# Varying a minibinder against a Pontibacter jacalin-like lectin domain

The starting design is a 64-residue minibinder that lays two helices against its target, a jacalin-like lectin domain-containing protein from Pontibacter.

Target sequence: MELLHWKQENLTSRKYTVSDENGVVGALAFKGWASNDADFSSERINLYFQRKGWLQHDVTICFKDEVIGMSKTSGFGKTTTTLVTGEQFTFGGKASDSSRDLFDEAGSSLMHFEQGSFSNSIGRISIARDIPELTKLLLVATGLYFKHLSQ

Starting design: MRKKTDEPSPANRRVLERISEALEEATRRAARAGGGDAKRAMRNVRNAALLLNLYVDQIEEELV

Predicted structure:
Amino acid sequence: MELLHWKQENLTSRKYTVSDENGVVGALAFKGWASNDADFSSERINLYFQRKGWLQHDVTICFKDEVIGMSKTSGFGKTTTTLVTGEQFTFGGKASDSSRDLFDEAGSSLMHFEQGSFSNSIGRISIARDIPELTKLLLVATGLYFKHLSQ
Amino acid sequence: MRKKTDEPSPANRRVLERISEALEEATRRAARAGGGDAKRAMRNVRNAALLLNLYVDQIEEELV
């Protein structure tokens, strides 16, 4: 199991950083005051999240102007992200509204997103098993994105 | 921090296998595509190839 920490740098900046024991591994920043478009930056990959579709239920995940993933949110609040590899991940929560999970195709929690006890601006990301570093960054960015939107 | 190794991890092997299957399917569809679908079919191939290249870069950095 791997443990990461997320931090919202400033409540008005709408920016999140993610770190491990060696330092910052990536950052997610939402555009403007109210836009749901966001950039995720890291050493390995930079991603762009853009809301699409009627009522803005769809999100495209882009690298260098190429779509590498797509997320769709159902009327029940579950969000399924499909990468161009064909891999699917589902973002949602159990009965608790303070934590969220990213589930793999088998329905097992792969990542668990938590908030601190008295702060909505810090928390943890628990990764249940070994996954490729690039997949980890994609899913961390995606999970933080939808976690922010659920607020 | 991941330790350098002399072979891809089981997780890295699985993702390479998955993207190989996605790329094969994308190229097969692109070879058959016509009319208004041809450009999108080629972009799907490019998207799969781009992602493969990123995974290869990551894996190479982990090898000795």

Every structure and outcome here comes from computation, not from measurement.

On the binder's first helix, A11 and V15 rest against target P132, I19 and A22 meet target T85, and R18 reaches target E87 and E105. The second helix sets L50, L51, L54 and Y55 on a largely nonpolar surface that includes target F63, V84 and L134. Farther along, binder Q58 and E61 meet target R44. Mutations always refer to the binder, and each mutant is built from and compared with the best design so far.

## The middle of the second helix and the face of the first

L54F replaces a leucine that nestles against target F63 and L134. Predicted affinity is far lower, and the leucine stays. The mutant cannot be placed reliably on the target, so any reason is an inference, but a rigid aromatic ring may be too bulky for this space.

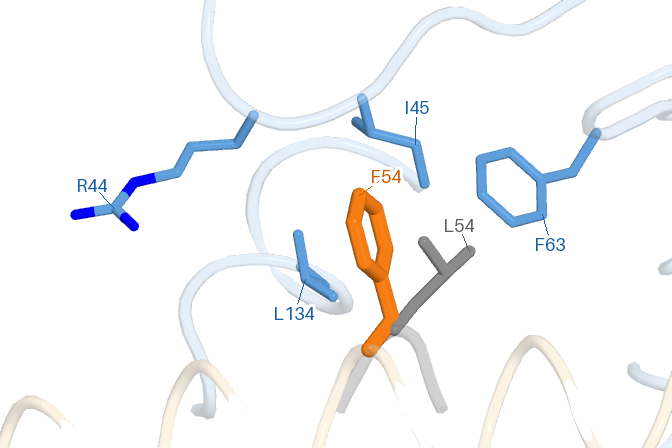
L54F beside target I45, F63 and L134, with the old side chain in gray, the new one in orange and target residues in blue. Throughout, dashed lines are the polar contacts of just the one model drawn; only those that persist from model to model count as bonds in the text.

V15H changes the valine that lies against target P132. This mutant is a much poorer predicted binder and is dropped. No dependable arrangement of the complex emerges. Histidine is larger and more polar than valine, and probably fits poorly against the proline ring.

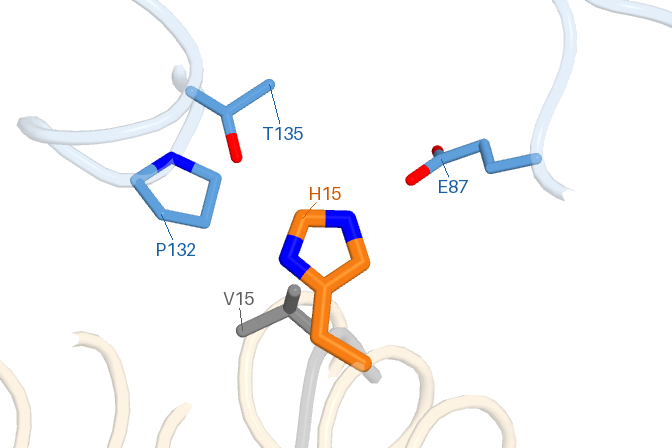
V15H with target E87, P132 and T135.

R18L removes an arginine that leans on target E87 and forms a salt bridge with target E105. The mutation is predicted to be very harmful, so arginine remains. The binder's placement becomes uncertain, plausibly because leucine has neither the reach nor the positive charge to complement this acidic patch.

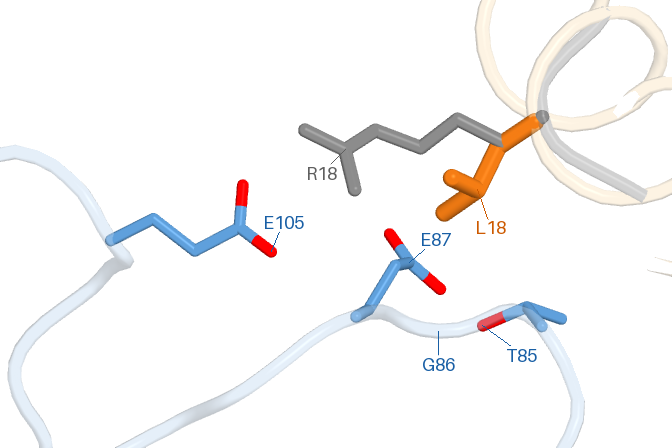
R18L, laid onto the earlier design's pose, near target G86, E87 and E105.

L50T shortens a side chain that touches target F63 and E66. The modelled interaction gets stronger, making this the best design so far. Threonine keeps both neighbors, while binder R46 now touches target E66 and binder N47 settles against target V67. A smaller, more polar residue may suit the nearby glutamate and let the helix sit more snugly.

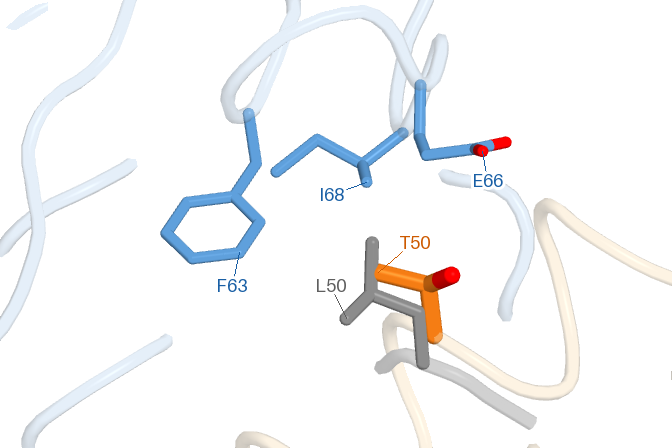
L50T next to target F63, E66 and I68.

L51N, made with L50T in place, swaps out a leucine that contacts target I68, V84 and T85. Predicted affinity falls sharply, and the mutation is left behind. The prediction offers no trustworthy pose. Burying an amide among mostly nonpolar groups is likely to be costly, since it gives up its hydrogen bonds with water.

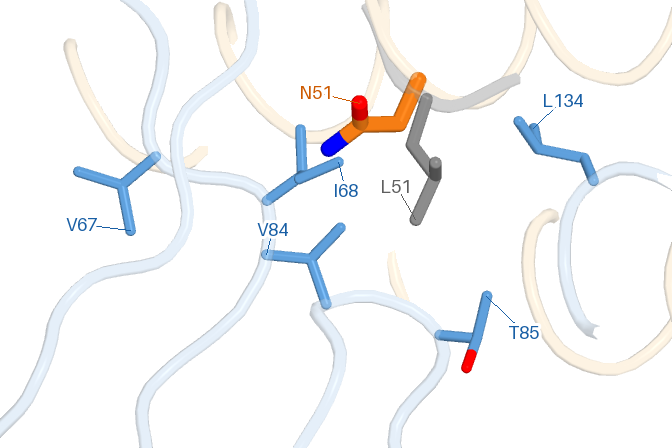
L51N, superimposed on the earlier design's pose, among target I68, V84 and T85.

## Around target R44, T85 and V67

Q58S trims a glutamine that touches target R44, P132 and E133 and hydrogen-bonds to the backbone of target E133 and L134. The change is predicted to be harmless but brings no gain, so glutamine stays. Serine hydrogen-bonds to target R44 instead, and binder L51 loses contact with target T85. The new bonding may make up for the old, or the old may contribute little.

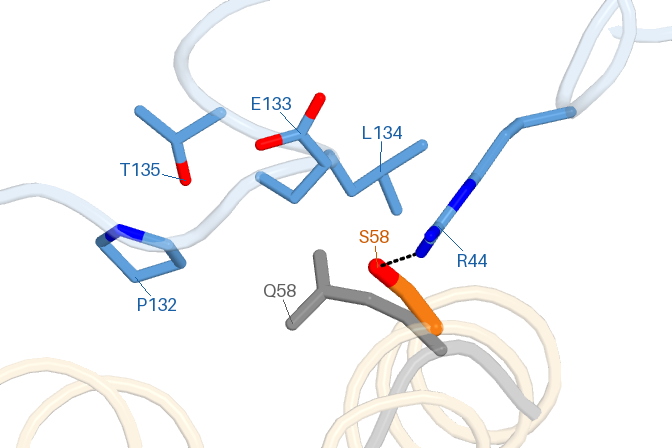
Q58S with target R44, P132, E133 and L134.

I19S puts a small polar residue where isoleucine rests on target T85. The result is a better predicted binder, and I19S joins L50T in the best design so far. Serine only grazes that threonine, so the contacts do not explain the gain. One possibility is that isoleucine crowds the site.

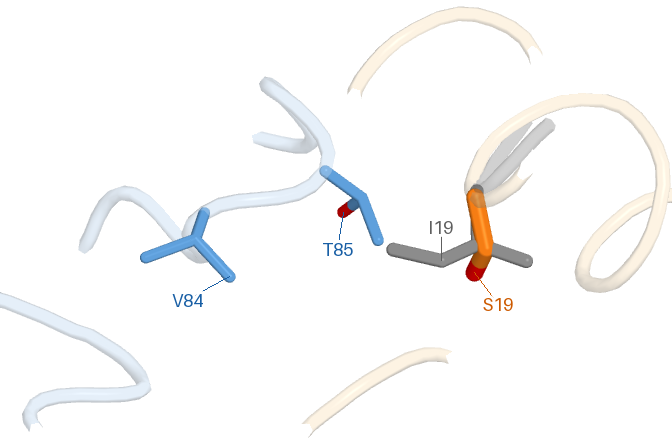
I19S opposite target V84 and T85.

N47R replaces an asparagine that touches target V67 and hydrogen-bonds to its backbone. Predicted affinity is about the same, and the mutation is not carried forward. Arginine still lies against the valine but lacks the hydrogen bond, while binder Q58 loses touch with target R44. That hydrogen bond therefore seems dispensable, at least with arginine here.

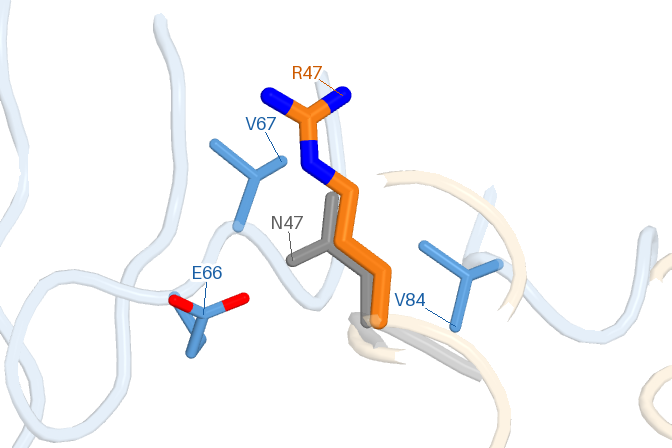
N47R near target E66, V67 and V84.

A22N enlarges the alanine that sits on target T85. The modelled interaction gets weaker, so alanine is retained. Asparagine keeps that contact and even adds a hydrogen bond to the backbone of target V84. The bond may not repay the cost of fitting a larger polar group into a close approach.

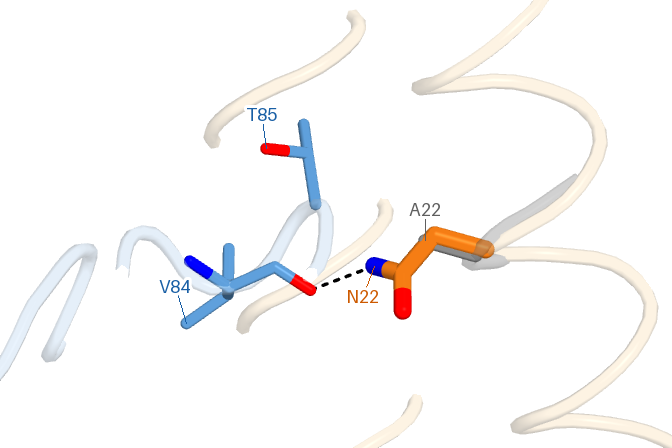
A22N beside target V84 and T85.

## The second helix along the target's strands

L51Y puts an aromatic ring in place of the leucine that meets target I68, V84 and T85. Predicted affinity is much lower, and leucine stays. Yet tyrosine keeps those neighbors and reaches target L83, and other contacts appear, including a salt bridge from binder R18 to target E87. These additions do not account for the loss. Together with L51N, the result suggests a site that needs a nonpolar side chain of moderate size.

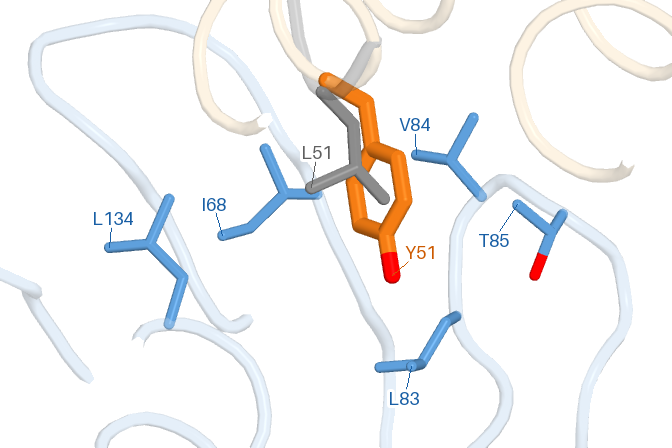
L51Y among target I68, L83, V84 and T85.

N47I exchanges the asparagine bonded to the backbone of target V67 for a branched hydrocarbon. It is predicted to be harmful and is set aside. Isoleucine touches target E66 instead, while binder R46 and T50 lose that glutamate and binder L51 loses target T85. The new shape may disturb how the helix is seated.

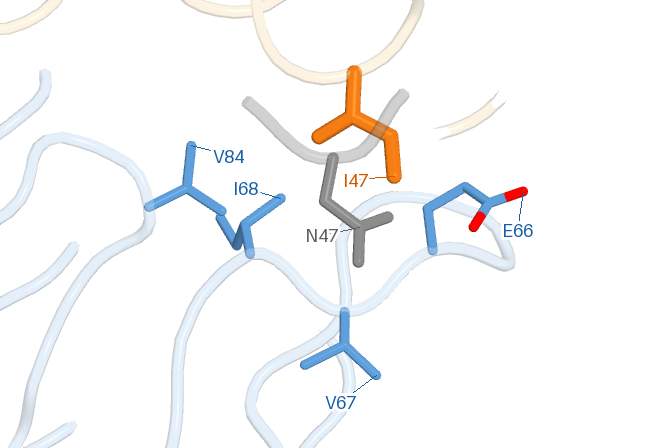
N47I with target E66, V67 and I68.

N47Y tries tyrosine in place of the same asparagine beside target V67. This mutant is a poorer predicted binder, leaving the best design so far unchanged. The ring contacts target E66 and V67 without the backbone hydrogen bond. Binder R46 gains a salt bridge to target E66, but binder Y55 and Q58 part from target P132 and R44, respectively. Since arginine is tolerated, stiff, largely nonpolar bulk is a likelier problem than length.

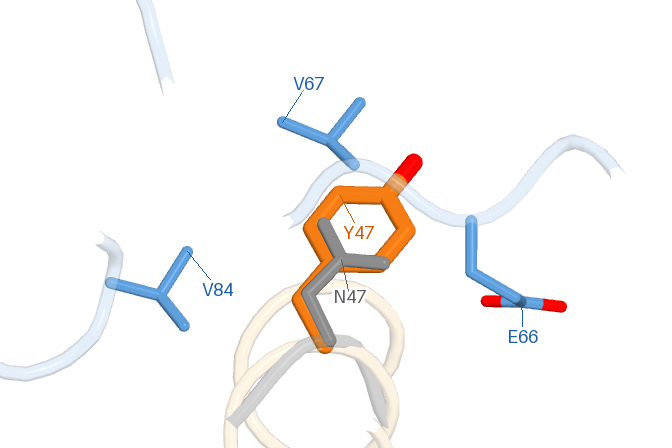
N47Y alongside target E66, V67 and V84.

## From target R44 across the strands to target P132

Q58F replaces the glutamine that contacts target R44, P132 and E133 and bonds to the backbone of target E133 and L134. Predicted affinity is higher, and the best design so far becomes I19S/L50T/Q58F. Phenylalanine lies against target R44, I45, E133, L134 and L137. Binder L51 gains target L83 and binder L54 gains target I68, although binder E61 loses its salt bridge with target R44. The ring seems to cover nonpolar surface that neither glutamine nor serine uses, outweighing the lost polar bonds.

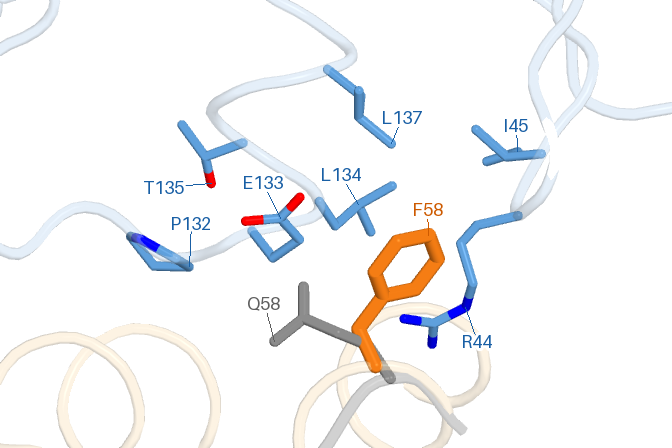
Q58F with target R44, I45, E133, L134 and L137.

A48L extends an alanine that only brushes target V84. The modelled interaction is essentially unchanged, so alanine stays. Leucine reaches target V84 and T85, and binder A11 picks up target I131. Meanwhile, binder N47 loses its hydrogen bond to target V67, and binder L51 and L54 lose target T85 and I68, respectively. Gains and losses appear to cancel.

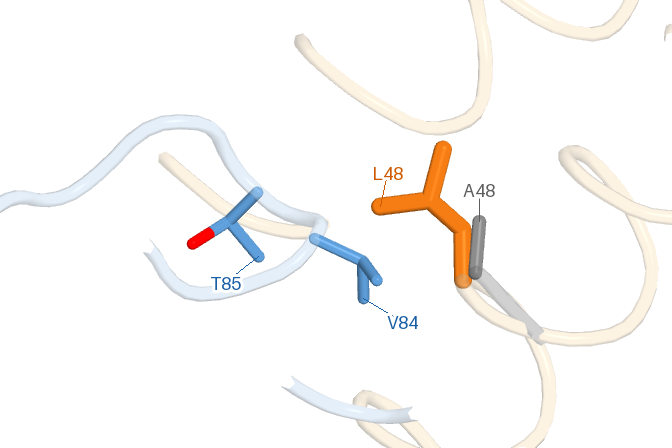
A48L facing target V84 and T85.

N47R returns, now alongside Q58F, again replacing the asparagine that touches and hydrogen-bonds to target V67. It is predicted to be harmless, with no advantage, and is not adopted. Arginine contacts target V67 and V84. Its flexible chain may adapt to this surface more easily than isoleucine or tyrosine can.

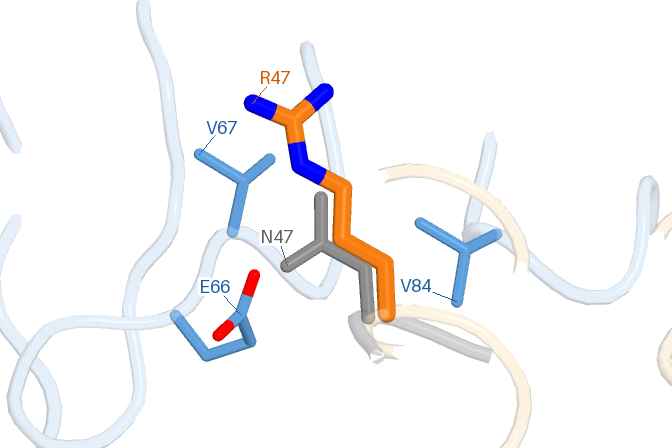
N47R shown with target E66, V67 and V84.

V15M lengthens the side chain that rests on target P132. The modelled interaction gets far weaker, and valine is kept. Methionine touches target E87 as well as the proline, but binder R18 loses a hydrogen bond to the backbone of target G86. As histidine also fares badly, excess size is the likely common cause.

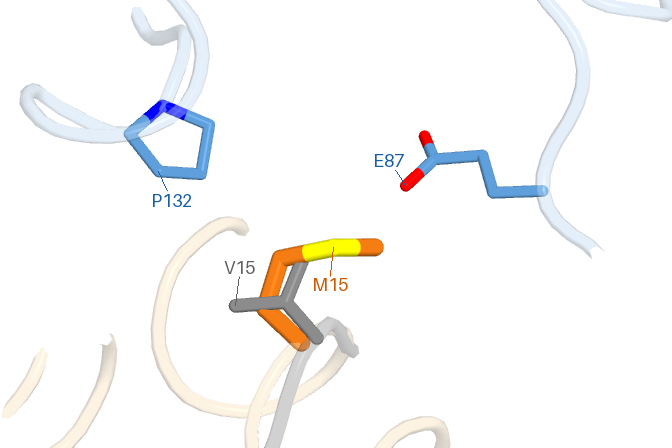
V15M near target E87 and P132.

## The interface as a whole

The best design overall is I19S/L50T/Q58F. It is a far better predicted binder than the starting design, and its interface is modelled with confidence.

Final design: MRKKTDEPSPANRRVLERSSEALEEATRRAARAGGGDAKRAMRNVRNAATLLNLYVDFIEEELV

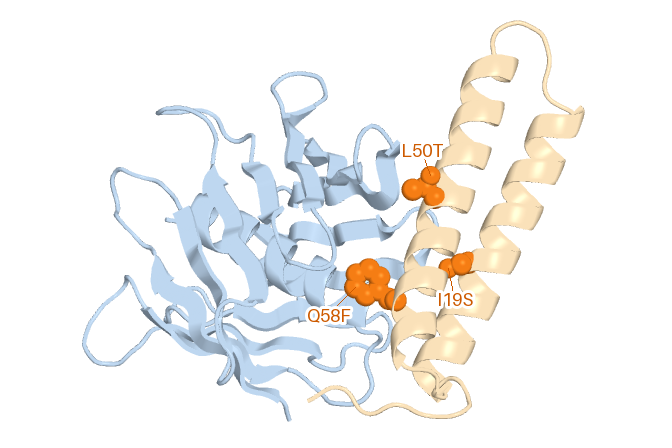
The final complex, with the target in pale blue, the binder in pale orange and the side chains changed by I19S/L50T/Q58F as orange spheres.

The predictions favor a nonpolar core on the binder's second helix. Leucine at 51 fits target I68, L83, V84 and T85, leucine at 54 fits target I45, F63 and I68, and phenylalanine at 58 reaches target I45, L134 and L137. Binder Y55 touches target L134 and hydrogen-bonds to target T135, though no mutant tests it. On the first helix, they favor a compact valine at 15 against target P132 and a positively charged arginine at 18 beside target E87 and E105.

Around this core, the predictions prefer small or polar binder residues: serine at 19, alanine at 22, threonine at 50, and asparagine or arginine at 47. Position 48 accepts alanine or leucine. They disfavor aromatic rings at 51 and 54, an amide at 51, larger residues at 15 and 22, loss of the arginine at 18, and isoleucine or tyrosine at 47. Extra contacts alone do not raise predicted affinity, so each side chain is best chosen to match the size and polarity of the surface it faces.